# Reading a nanobody interface, one substitution at a time

The target is a DUF503 domain-containing protein from the bacterial phylum Planctomycetota; DUF stands for "domain of unknown function". The binder is a nanobody, a single antibody domain that meets its target mainly through three loops, CDR1, CDR2 and CDR3. Both chains are numbered sequentially from their first residue.

Target sequence: MVVGVLRIRLGVFEALSLKDKRRVVKSLKDRLAARHNISIAEVDDLDHRQAATLAMAMVANQARYVEGALSKIVDEVRATASASLLDYEIELL

Starting nanobody sequence: QVQLVETGGGLVQPGGSLRLSCTASGFTFSRYSVTWYRQAPGKQRELVAVITGSGDRTNYTDSVRGRFTISRDNTKNMVYLQMNSLKPEDTAVYYCNVESHGSWGQGTQVTVSS

Predicted starting complex, target first:
């Protein structure tokens, strides 16, 4: 049993308000949750108008599978036009 | 961990310009986003600008939009921050970050004063 955690930090530089940032982040969070077998939440920068930190977790049998699945999520986030990927960290538990 | 090197800071008058550079020895970062941050004394580090690995997308915090330009030259493994129309509030130590692939460098000091 392997649990993988992915933390990502996003820049939402074009957000005009905190409400606008939260709308962009919620949209991304919902898309990732719909496309991937993960639990996901915004965990830091909650009151920052132009930044957000998302964390997500998955469980599987194989470390290689978990690393690959989380890496695909990173690639998807990197390609997102509505927010900028600033950094990320993958940790296996 | 990769060691990042920021250069190009200095003392400049308001309205002046500087160009900062970011690189890492022994690590090619052309596929990774690079972000500039700055930190003034007594303040939290804040976002300034980001550029994608290919350079096809850039973005800026509001206070620098239109004055600063982030760019990269992947053949030289370099990222630049061109800072124009500098203001006293731009005074800070500037740092670059290459996604999760580097330790923070020492930064480069930018001081804008008359």
């Amino acid at each position: 049993m392997v649990v993988g955690v992915l933390r990502i930090r996003l820049g939402v530089f074009e957000a005009l308000s905190l409400k606008d940032k939260r709308r962009v982040v919620k949209s991304l969070k919902d898309r990732l949750a719909a496309r991937h077998n993960i639990s996901i939440a915004e965990v830091d920068d909650l009151d920052h108008r132009q930044a957000a930190t998302l964390a997500m977790a998955m469980v599987a049998n194989q470390a290689r599978y978990v690393e690959g699945a989380l890496s695909k999520i990173v690639d998807e986030v990197r390609a997102t036009a509505s927010a900028s990927l600033l950094d990320y960290e993958i940790e296996l538990l | 961990q990769v060691q990042l090197v920021e250069t190009g800071g200095g003392l400049v008058q308001p309205g002046g310009s500087l160009r900062l550079s970011c690189t890492a020895s022994g690590f090619t970062f052309s596929r990774y986003s690079v972000t500039w941050y700055r930190q003034a004394p007594g303040k939290q580090r804040e976002l300034v600008a980001v550029i994608t690995g290919s350079g096809d997308r850039t973005n800026y915090t509001d206070s620098v939009r239109g004055r600063f330009t982030i760019s990269r030259d992947n053949t030289k493994n370099m990222v630049y921050l061109q800072m124009n129309s500098l203001k006293p509030e731009d005074t800070a130590v500037y740092y670059c970050n290459v996604e999760s692939h580097g330790s923070w460098g020492q930064g480069t000091q930018v001081t804008v004063s008359s």

The site on the target combines three kinds of surface. One strand, running from Ser84 to Tyr88, supplies the greasy side chains of Leu85 and Leu86, then the acidic Asp87 and the aromatic Tyr88. Beside it, a loop presents Phe13. Around these lie charged and polar features: Arg78 on a helix, Arg49 and Gln50 in a loop, and the exposed backbone near Thr80.

In the starting model, the binder's Leu47 and Val50 sit against the target's Phe13 and Leu86, while Thr35 touches Leu86 and Asn59 touches Phe13. The binder's Arg57 and Arg65 reach target backbone, at Thr80 and Phe13. Its Asp62 pairs with the target's Arg49, and its Glu99 pairs with Arg78.

Both the structures and the effects on binding are computed, not measured: each verdict reflects how a structure prediction model judged the interface. Every candidate is compared with the reference, the best design so far, which at first is the starting nanobody.

## 1. Ser54 to Asn

This candidate changes Ser54, in the binder's CDR2, to Asn. The substitution is predicted to be neutral, and the reference stays as it is. Ser54 has no steady contact with the target, and neither does Asn54. Swapping one small polar side chain for another away from the interface would be expected to matter little. The model does show a new hydrogen bond between the binder's His101 and the target's Tyr88, but it brings no predicted gain.

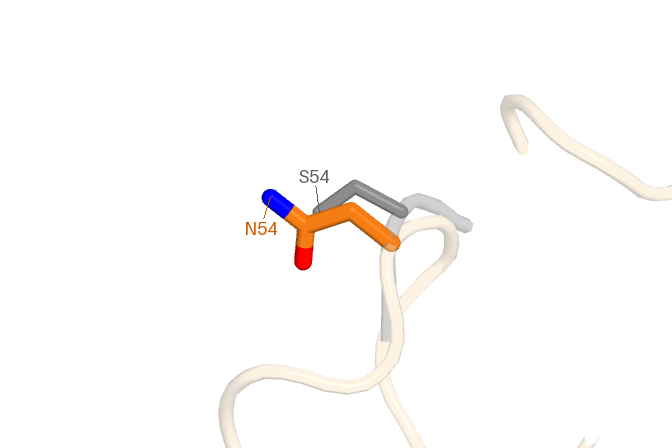
Ser54 to Asn, with the old side chain in gray and the new one in orange; no target residue, which would be blue, is close enough to be drawn. In every panel, a dashed line is a polar contact in that particular model; the text goes by what most predictions agree on, which may be fewer bonds.

## 2. Ser33 to Arg

Here Ser33, in CDR1, becomes Arg. The substitution is predicted to be strongly deleterious, so the reference is unchanged. Ser33 makes only a slight contact with the target's Leu85. With Arg33 the model no longer places the binder with confidence, so no replacement contacts can be read. One likely reason is that a long, positively charged side chain fits poorly beside a greasy leucine, with the target's Arg78, also positive, nearby.

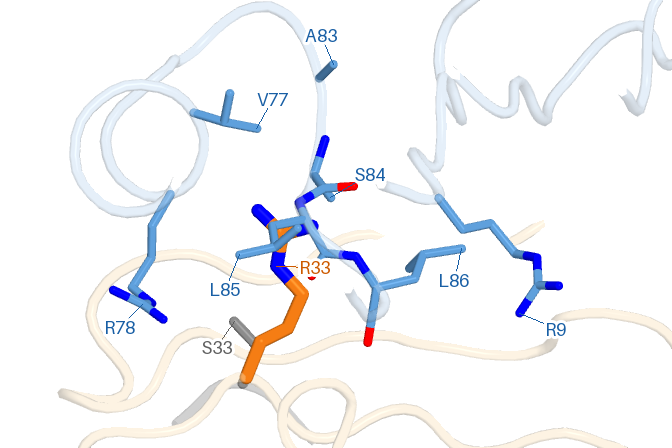
Ser33 to Arg, laid onto the earlier design's pose, near the target's Arg78, Leu85 and Leu86.

## 3. Ser33 to Gly

The same CDR1 position now changes from Ser to Gly. Computed binding goes down sharply, and the reference carries on. Glycine removes the side chain altogether, and with it the light touch on the target's Leu85; the predicted binding arrangement becomes uncertain. So small a contact hardly accounts for so large a loss. Glycine also loosens the backbone, which may disturb the loop, though the contacts cannot confirm this.

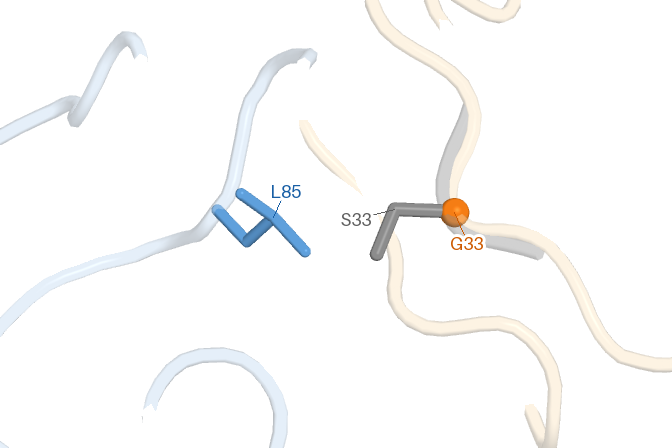
Ser33 to Gly, laid onto the earlier design's pose, beside the target's Leu85.

## 4. Val50 to Ile

In this candidate Val50, in CDR2, becomes Ile. The modelled interface deteriorates severely, and the reference remains in place. Val50 sits against the target's Phe13 and Leu86, in the greasy center of the site. Isoleucine is just as nonpolar but slightly larger, and with it the model finds no dependable pose. Since greasiness is preserved, the inference is that space is tight here and the extra bulk is poorly accommodated.

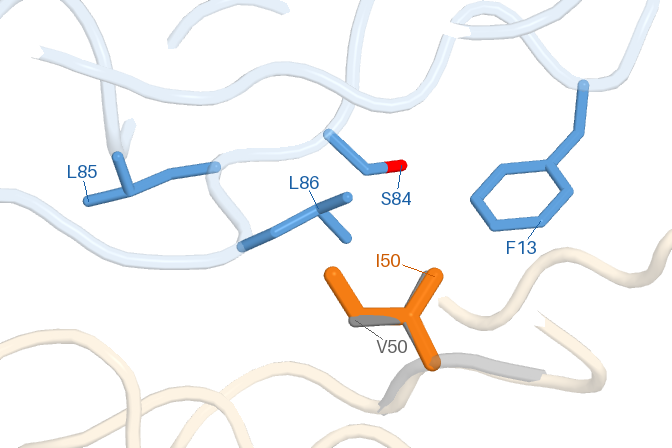
Val50 to Ile, laid onto the earlier design's pose, against the target's Phe13, Leu85 and Leu86.

## 5. Ser100 to Thr

Ser100, in CDR3, is replaced by Thr. This is predicted to be strongly deleterious, and the reference does not move. Ser100 rests against the target's Tyr88. Threonine keeps the hydroxyl group and adds a methyl, yet the model loses confidence in how the two proteins meet. The added bulk is a plausible culprit, because the polar group itself is retained.

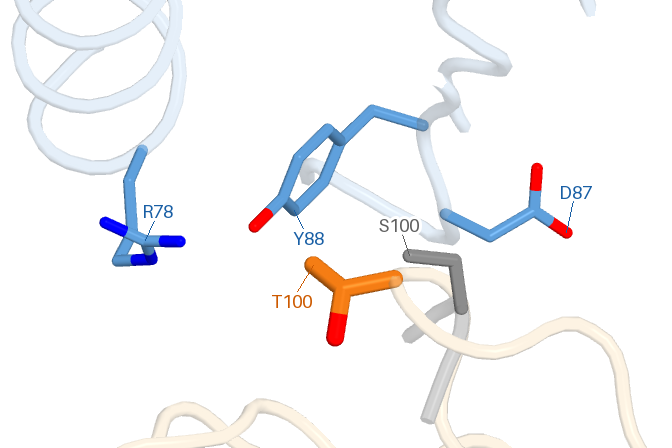
Ser100 to Thr, laid onto the earlier design's pose, near the target's Arg78, Asp87 and Tyr88.

## 6. Ser100 to Ala

Now Ser100 becomes Ala. Again computed binding falls a long way, and the reference is kept. Alanine is smaller than serine and lacks its hydroxyl, and the contact with the target's Tyr88 can no longer be read from a trustworthy pose. Bulk cannot be the problem this time. Loss of the polar group may contribute, but the recorded contacts, which show only packing, do not settle it.

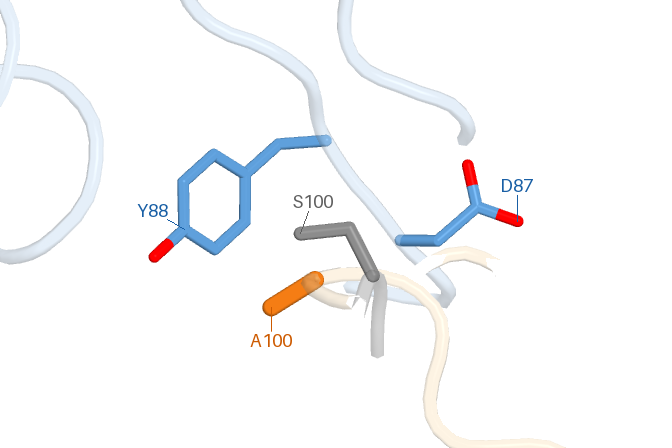
Ser100 to Ala, laid onto the earlier design's pose, beside the target's Asp87 and Tyr88.

## 7. Asn59 to Ile

This candidate turns Asn59, in CDR2, into Ile. It is predicted to be neutral, so the reference is retained, but the route to that result is interesting. Asn59 leans on the target's Phe13; Ile59 still does, and also meets Gly11 and Gln50. A greasy side chain plausibly suits Phe13.

The whole pose shifts, however. The binder's Tyr37 gains contacts with the target's Arg9 and Asp87, and Thr52 gains one with Phe13. In exchange, Leu47 gives up Phe13 and Leu86, and Thr61 loses its hydrogen bond to Gln50. New contacts and lost ones appear to balance.

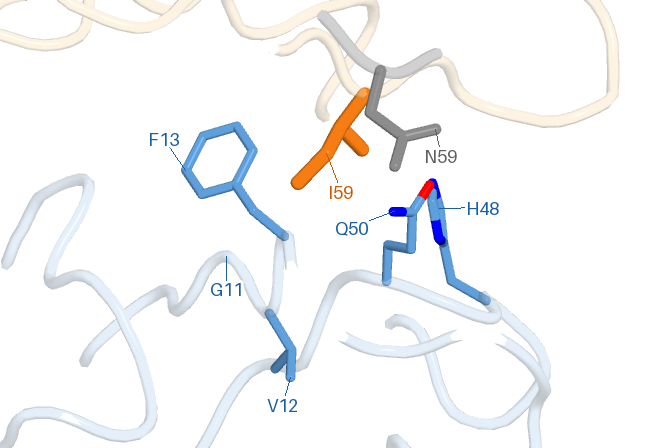
Asn59 to Ile, with the old binder laid onto the new pose, around the target's Gly11, Phe13 and Gln50.

## 8. Ser100 to Pro

Back in CDR3, Ser100 is changed to Pro. The substitution is predicted to be very harmful, and the reference stands. Proline stiffens the backbone and brings a nonpolar ring where serine had rested on the target's Tyr88. No reliable arrangement emerges from the model. A rigid residue may hold the loop in a shape that does not suit this surface.

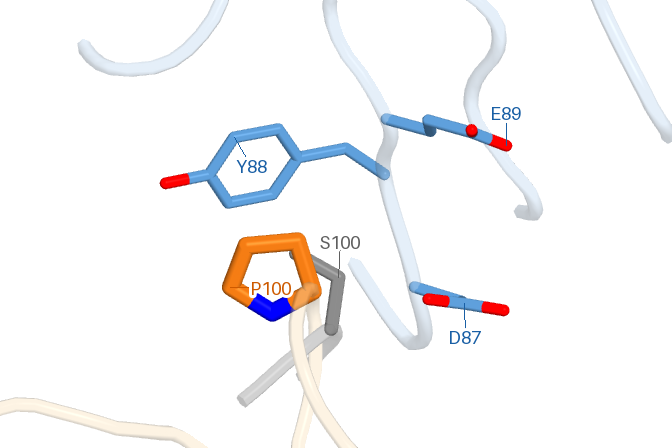
Ser100 to Pro, near the target's Asp87, Tyr88 and Glu89.

## 9. Glu99 to Asp

Glu99, also in CDR3, becomes Asp. The modelled interface deteriorates markedly, leaving the reference as before. Glu99 forms a salt bridge with the target's Arg78 and lies against Leu85 and Tyr88. Aspartate carries the same negative charge on a shorter side chain, and the predicted placement is no longer dependable. The likely lesson is one of reach: charge alone does not appear to be enough.

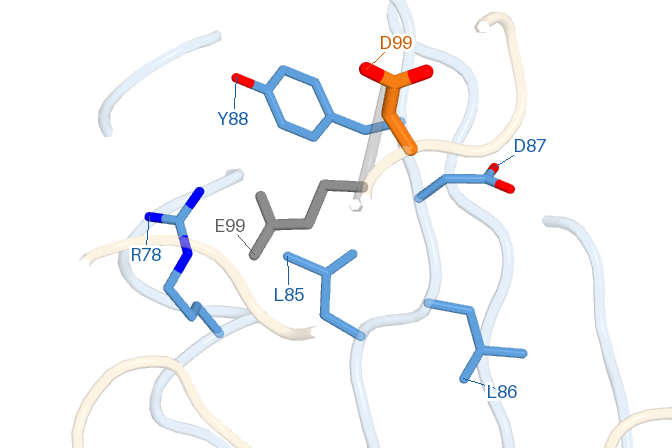
Glu99 to Asp, laid onto the earlier design's pose, facing the target's Arg78, Leu85 and Tyr88.

## 10. Asn59 to Asp

Asn59, the CDR2 residue next to the target's Phe13, is now changed to Asp. It is predicted to be deleterious, plainly though not among the most severe losses, and the reference persists. Asparagine and aspartate are nearly the same size, so the main difference is the new negative charge. That charge gains nothing obvious from a greasy aromatic neighbor, which may be why the model cannot commit to a pose.

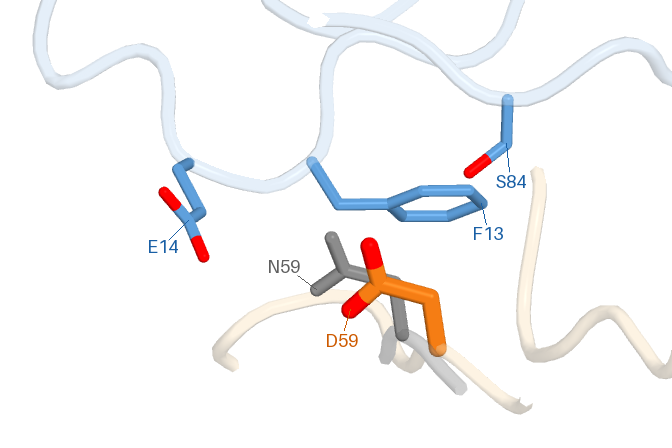
Asn59 to Asp, near the target's Phe13, Glu14 and Ser84.

## 11. Ser100 to Ile

Ser100 in CDR3 is replaced by Ile. Computed binding goes down clearly, and the reference is not displaced. A large nonpolar side chain might seem a fair partner for the target's aromatic Tyr88, which serine touches. Yet the model gives no firm view of the complex. Isoleucine's bulk, its lack of a polar group, or both may be at fault.

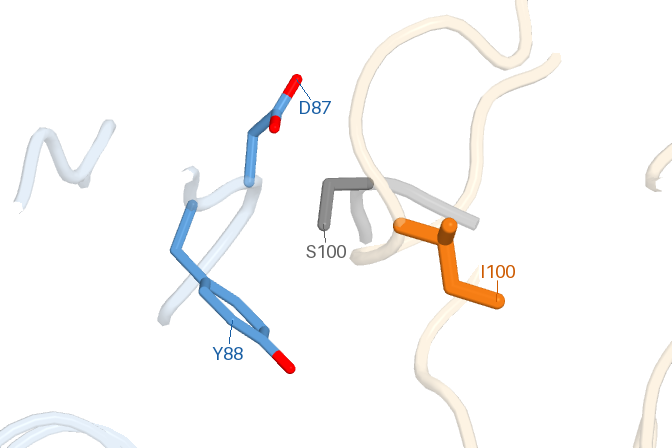
Ser100 to Ile, beside the target's Asp87 and Tyr88.

## 12. Glu99 to His

This candidate replaces Glu99 with His. The substitution is predicted to be harmful by a clear margin, and the reference holds. Histidine has no negative charge, so it cannot keep the salt bridge that glutamate makes with the target's Arg78. Its ring could in principle lie against Leu85 or Tyr88, but the uncertain model offers no support for that.

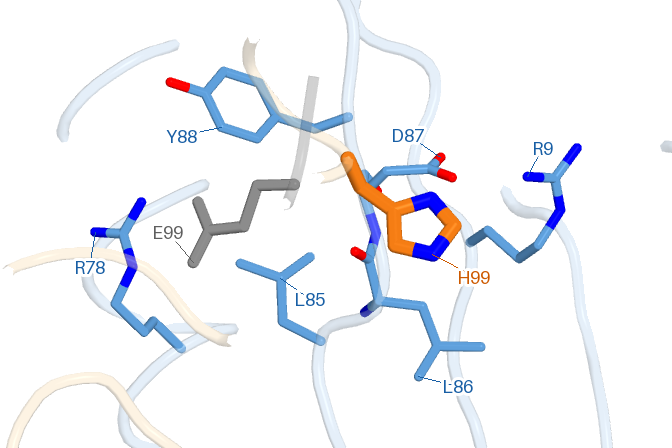
Glu99 to His, laid onto the earlier design's pose, near the target's Arg78, Leu85 and Tyr88.

## 13. Arg31 to Trp

Arg31, in CDR1, becomes Trp. It is predicted to be strongly deleterious, and the reference goes on unaltered. Arg31 has only a marginal contact with the target's Arg78, and two positive side chains are not natural partners. Even so, the bulky aromatic replacement leaves the model without a credible binding mode. The known contacts do not explain a loss of this size.

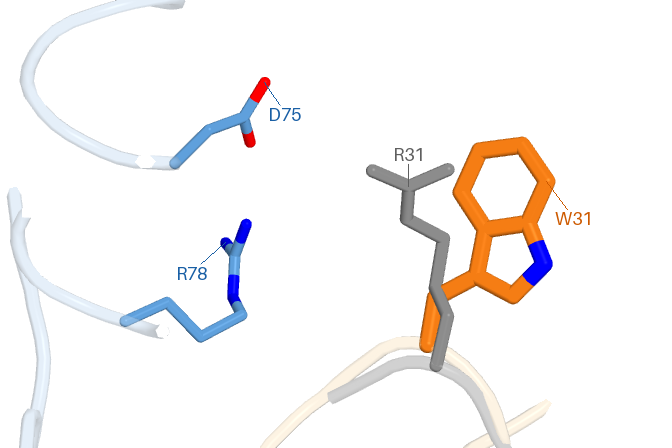
Arg31 to Trp, laid onto the earlier design's pose, near the target's Asp75 and Arg78.

## 14. Arg57 to Glu

Here Arg57, in CDR2, is changed to Glu. The modelled interface worsens greatly, and the reference is still the starting design. The side chain of Arg57 makes a hydrogen bond to the target's backbone at Thr80. Glutamate is shorter and reverses the charge, so it probably cannot stand in for arginine in that bond. The predicted pose is lost along with it.

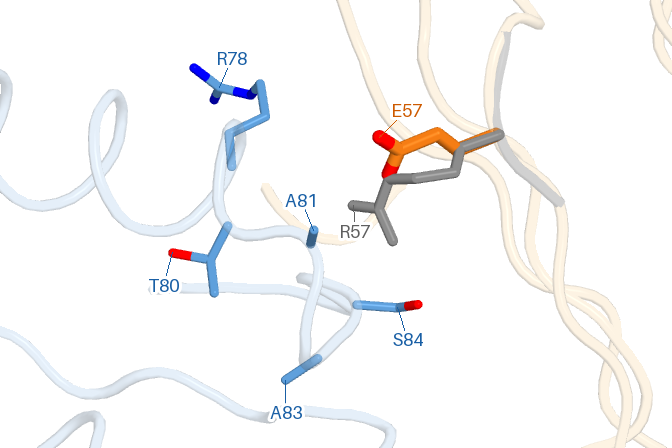
Arg57 to Glu, laid onto the earlier design's pose, near the target's Arg78, Thr80 and Ala81.

## 15. Ser33 to Asn

Ser33 in CDR1 is changed to Asn. This one is predicted to be beneficial, and it becomes the new reference, so Asn33 is carried forward. Where serine only grazed the target's Leu85, the asparagine side chain makes a hydrogen bond to that residue's backbone. Asparagine is polar, uncharged and a little longer than serine, which plausibly lets it reach this bond without the length and charge of arginine.

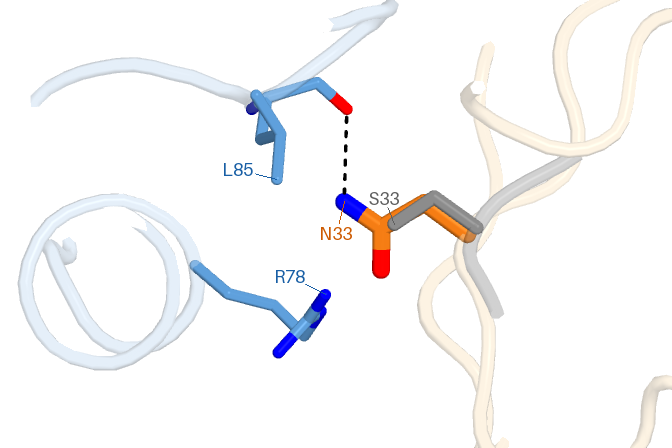
Ser33 to Asn, with the target's Arg78 and Leu85.

## 16. Glu99 to Gln

With Asn33 now in place, Glu99 in CDR3 becomes Gln. Computed binding drops steeply, and the Asn33 design remains the reference. Glutamine is nearly the same size as glutamate but uncharged. It therefore cannot form the salt bridge with the target's Arg78, and the model no longer supports a definite pose. Size is preserved, so the missing negative charge is the likeliest cause.

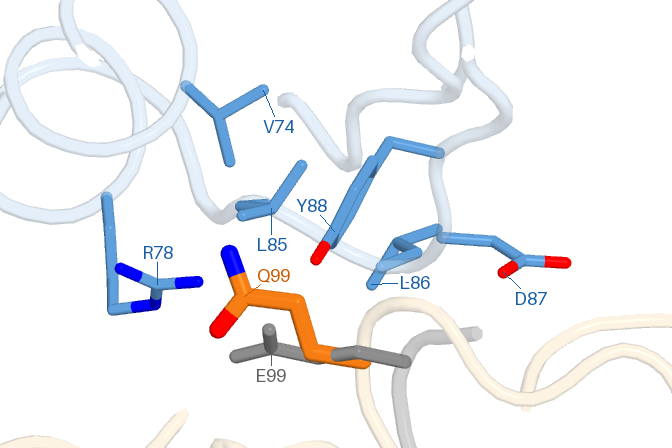
Glu99 to Gln, laid onto the earlier design's pose, facing the target's Arg78, Leu85 and Tyr88.

## 17. Ser100 to Gly

Ser100 in CDR3 is replaced by Gly, still alongside Asn33. The substitution is predicted to be helpful, and the design carrying both Asn33 and Gly100 becomes the reference. The serine's contact with the target's Tyr88 gives way to a hydrogen bond from the backbone of Gly100 to Asp87. Glycine has no side chain to get in the way and a flexible backbone, which may make this bond easier to form.

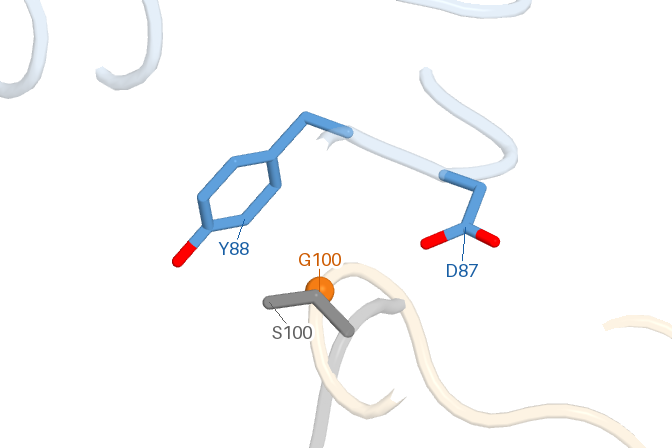
Ser100 to Gly, with the target's Asp87 and Tyr88.

## 18. Thr35 to Gly

Thr35, in CDR1, now becomes Gly. It is predicted to be severely deleterious, and the reference keeps Thr35. Threonine's side chain rests against the target's Leu86; glycine has nothing to put there, and confidence in the pose disappears. The lost packing is a reasonable explanation, perhaps along with a looser backbone.

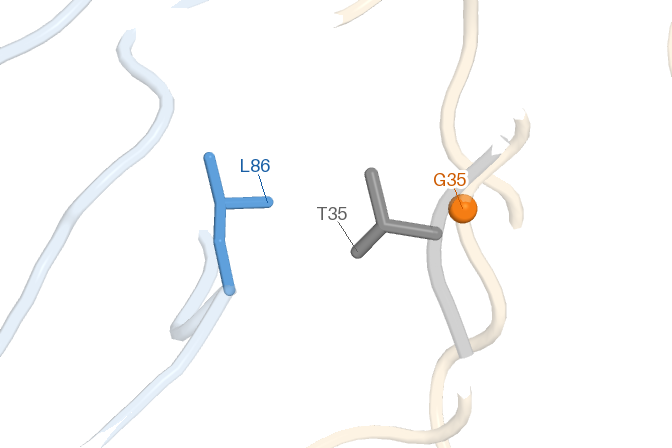
Thr35 to Gly, beside the target's Leu86.

## 19. Gly100 to Tyr

In the current reference, Gly100 is changed to Tyr. The modelled interface gets clearly worse, and the reference keeps its glycine. This time the contacts are readable. Tyr100 packs against the target's Tyr88, and the backbone of the binder's Glu99 gains a hydrogen bond with the backbone of that same residue. What disappears is the bond from the backbone of residue 100 to Asp87. That loss may outweigh the gains, although the contacts alone do not prove it.

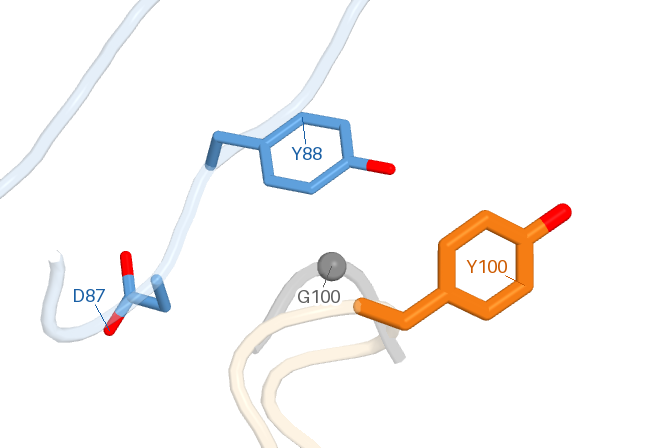
Gly100 to Tyr, with the target's Asp87 and Tyr88.

## The best design

The best design carries two substitutions relative to the start, Ser33 to Asn and Ser100 to Gly. Its computed binding is far better than that of the starting nanobody, though the model is only moderately confident in the interface.

Final nanobody sequence: QVQLVETGGGLVQPGGSLRLSCTASGFTFSRYNVTWYRQAPGKQRELVAVITGSGDRTNYTDSVRGRFTISRDNTKNMVYLQMNSLKPEDTAVYYCNVEGHGSWGQGTQVTVSS

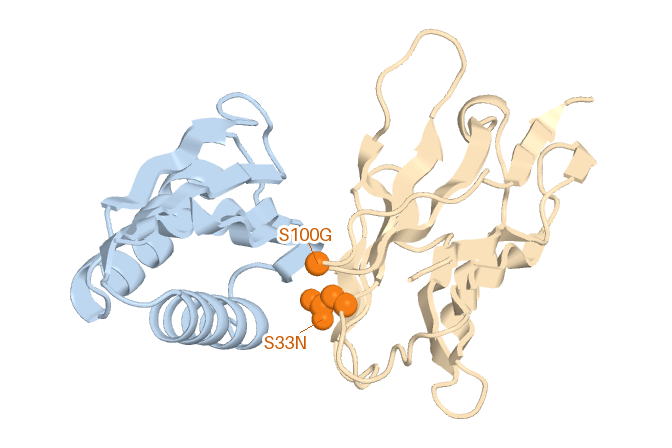
The whole final complex, with the target in pale blue, the binder in pale orange, and the changed residues Asn33 and Gly100 as orange spheres.

## What this target wants from a binder

The predictions favor a binder that fits closely against the target's Phe13 and Leu86 while meeting the charged and backbone groups around them. At binder position 50, they favor valine, a compact nonpolar side chain; even isoleucine is predicted to be too much. At position 35, they favor threonine over glycine, so some side chain against Leu86 seems to be needed.

Position 99 calls for glutamate. Aspartate has the charge without the length, glutamine the length without the charge, and histidine neither; all three are predicted to be harmful. A negative charge with enough reach for the target's Arg78 appears to be the requirement.

Position 33 favors asparagine, whose side chain can bond to the backbone at Leu85, over serine, glycine or arginine. Position 100 favors glycine, whose backbone bonds to Asp87. Serine is second best there, while alanine, threonine, proline, isoleucine and tyrosine all do worse than the reference they were tried against. Alanine's failure warns that "small" is not a complete rule.

At position 57, the predictions favor arginine, bonded to the backbone at Thr80, over the oppositely charged glutamate. Position 59, beside Phe13, accepts asparagine or isoleucine but not the negative charge of aspartate. Position 31 is best left as arginine rather than tryptophan, for reasons the contacts do not reveal. Position 54, away from the interface, tolerates asparagine as well as serine.

The binder's Leu47, Asp62 and Arg65 also contribute modelled contacts, but no substitution tests them, so their importance remains an open question.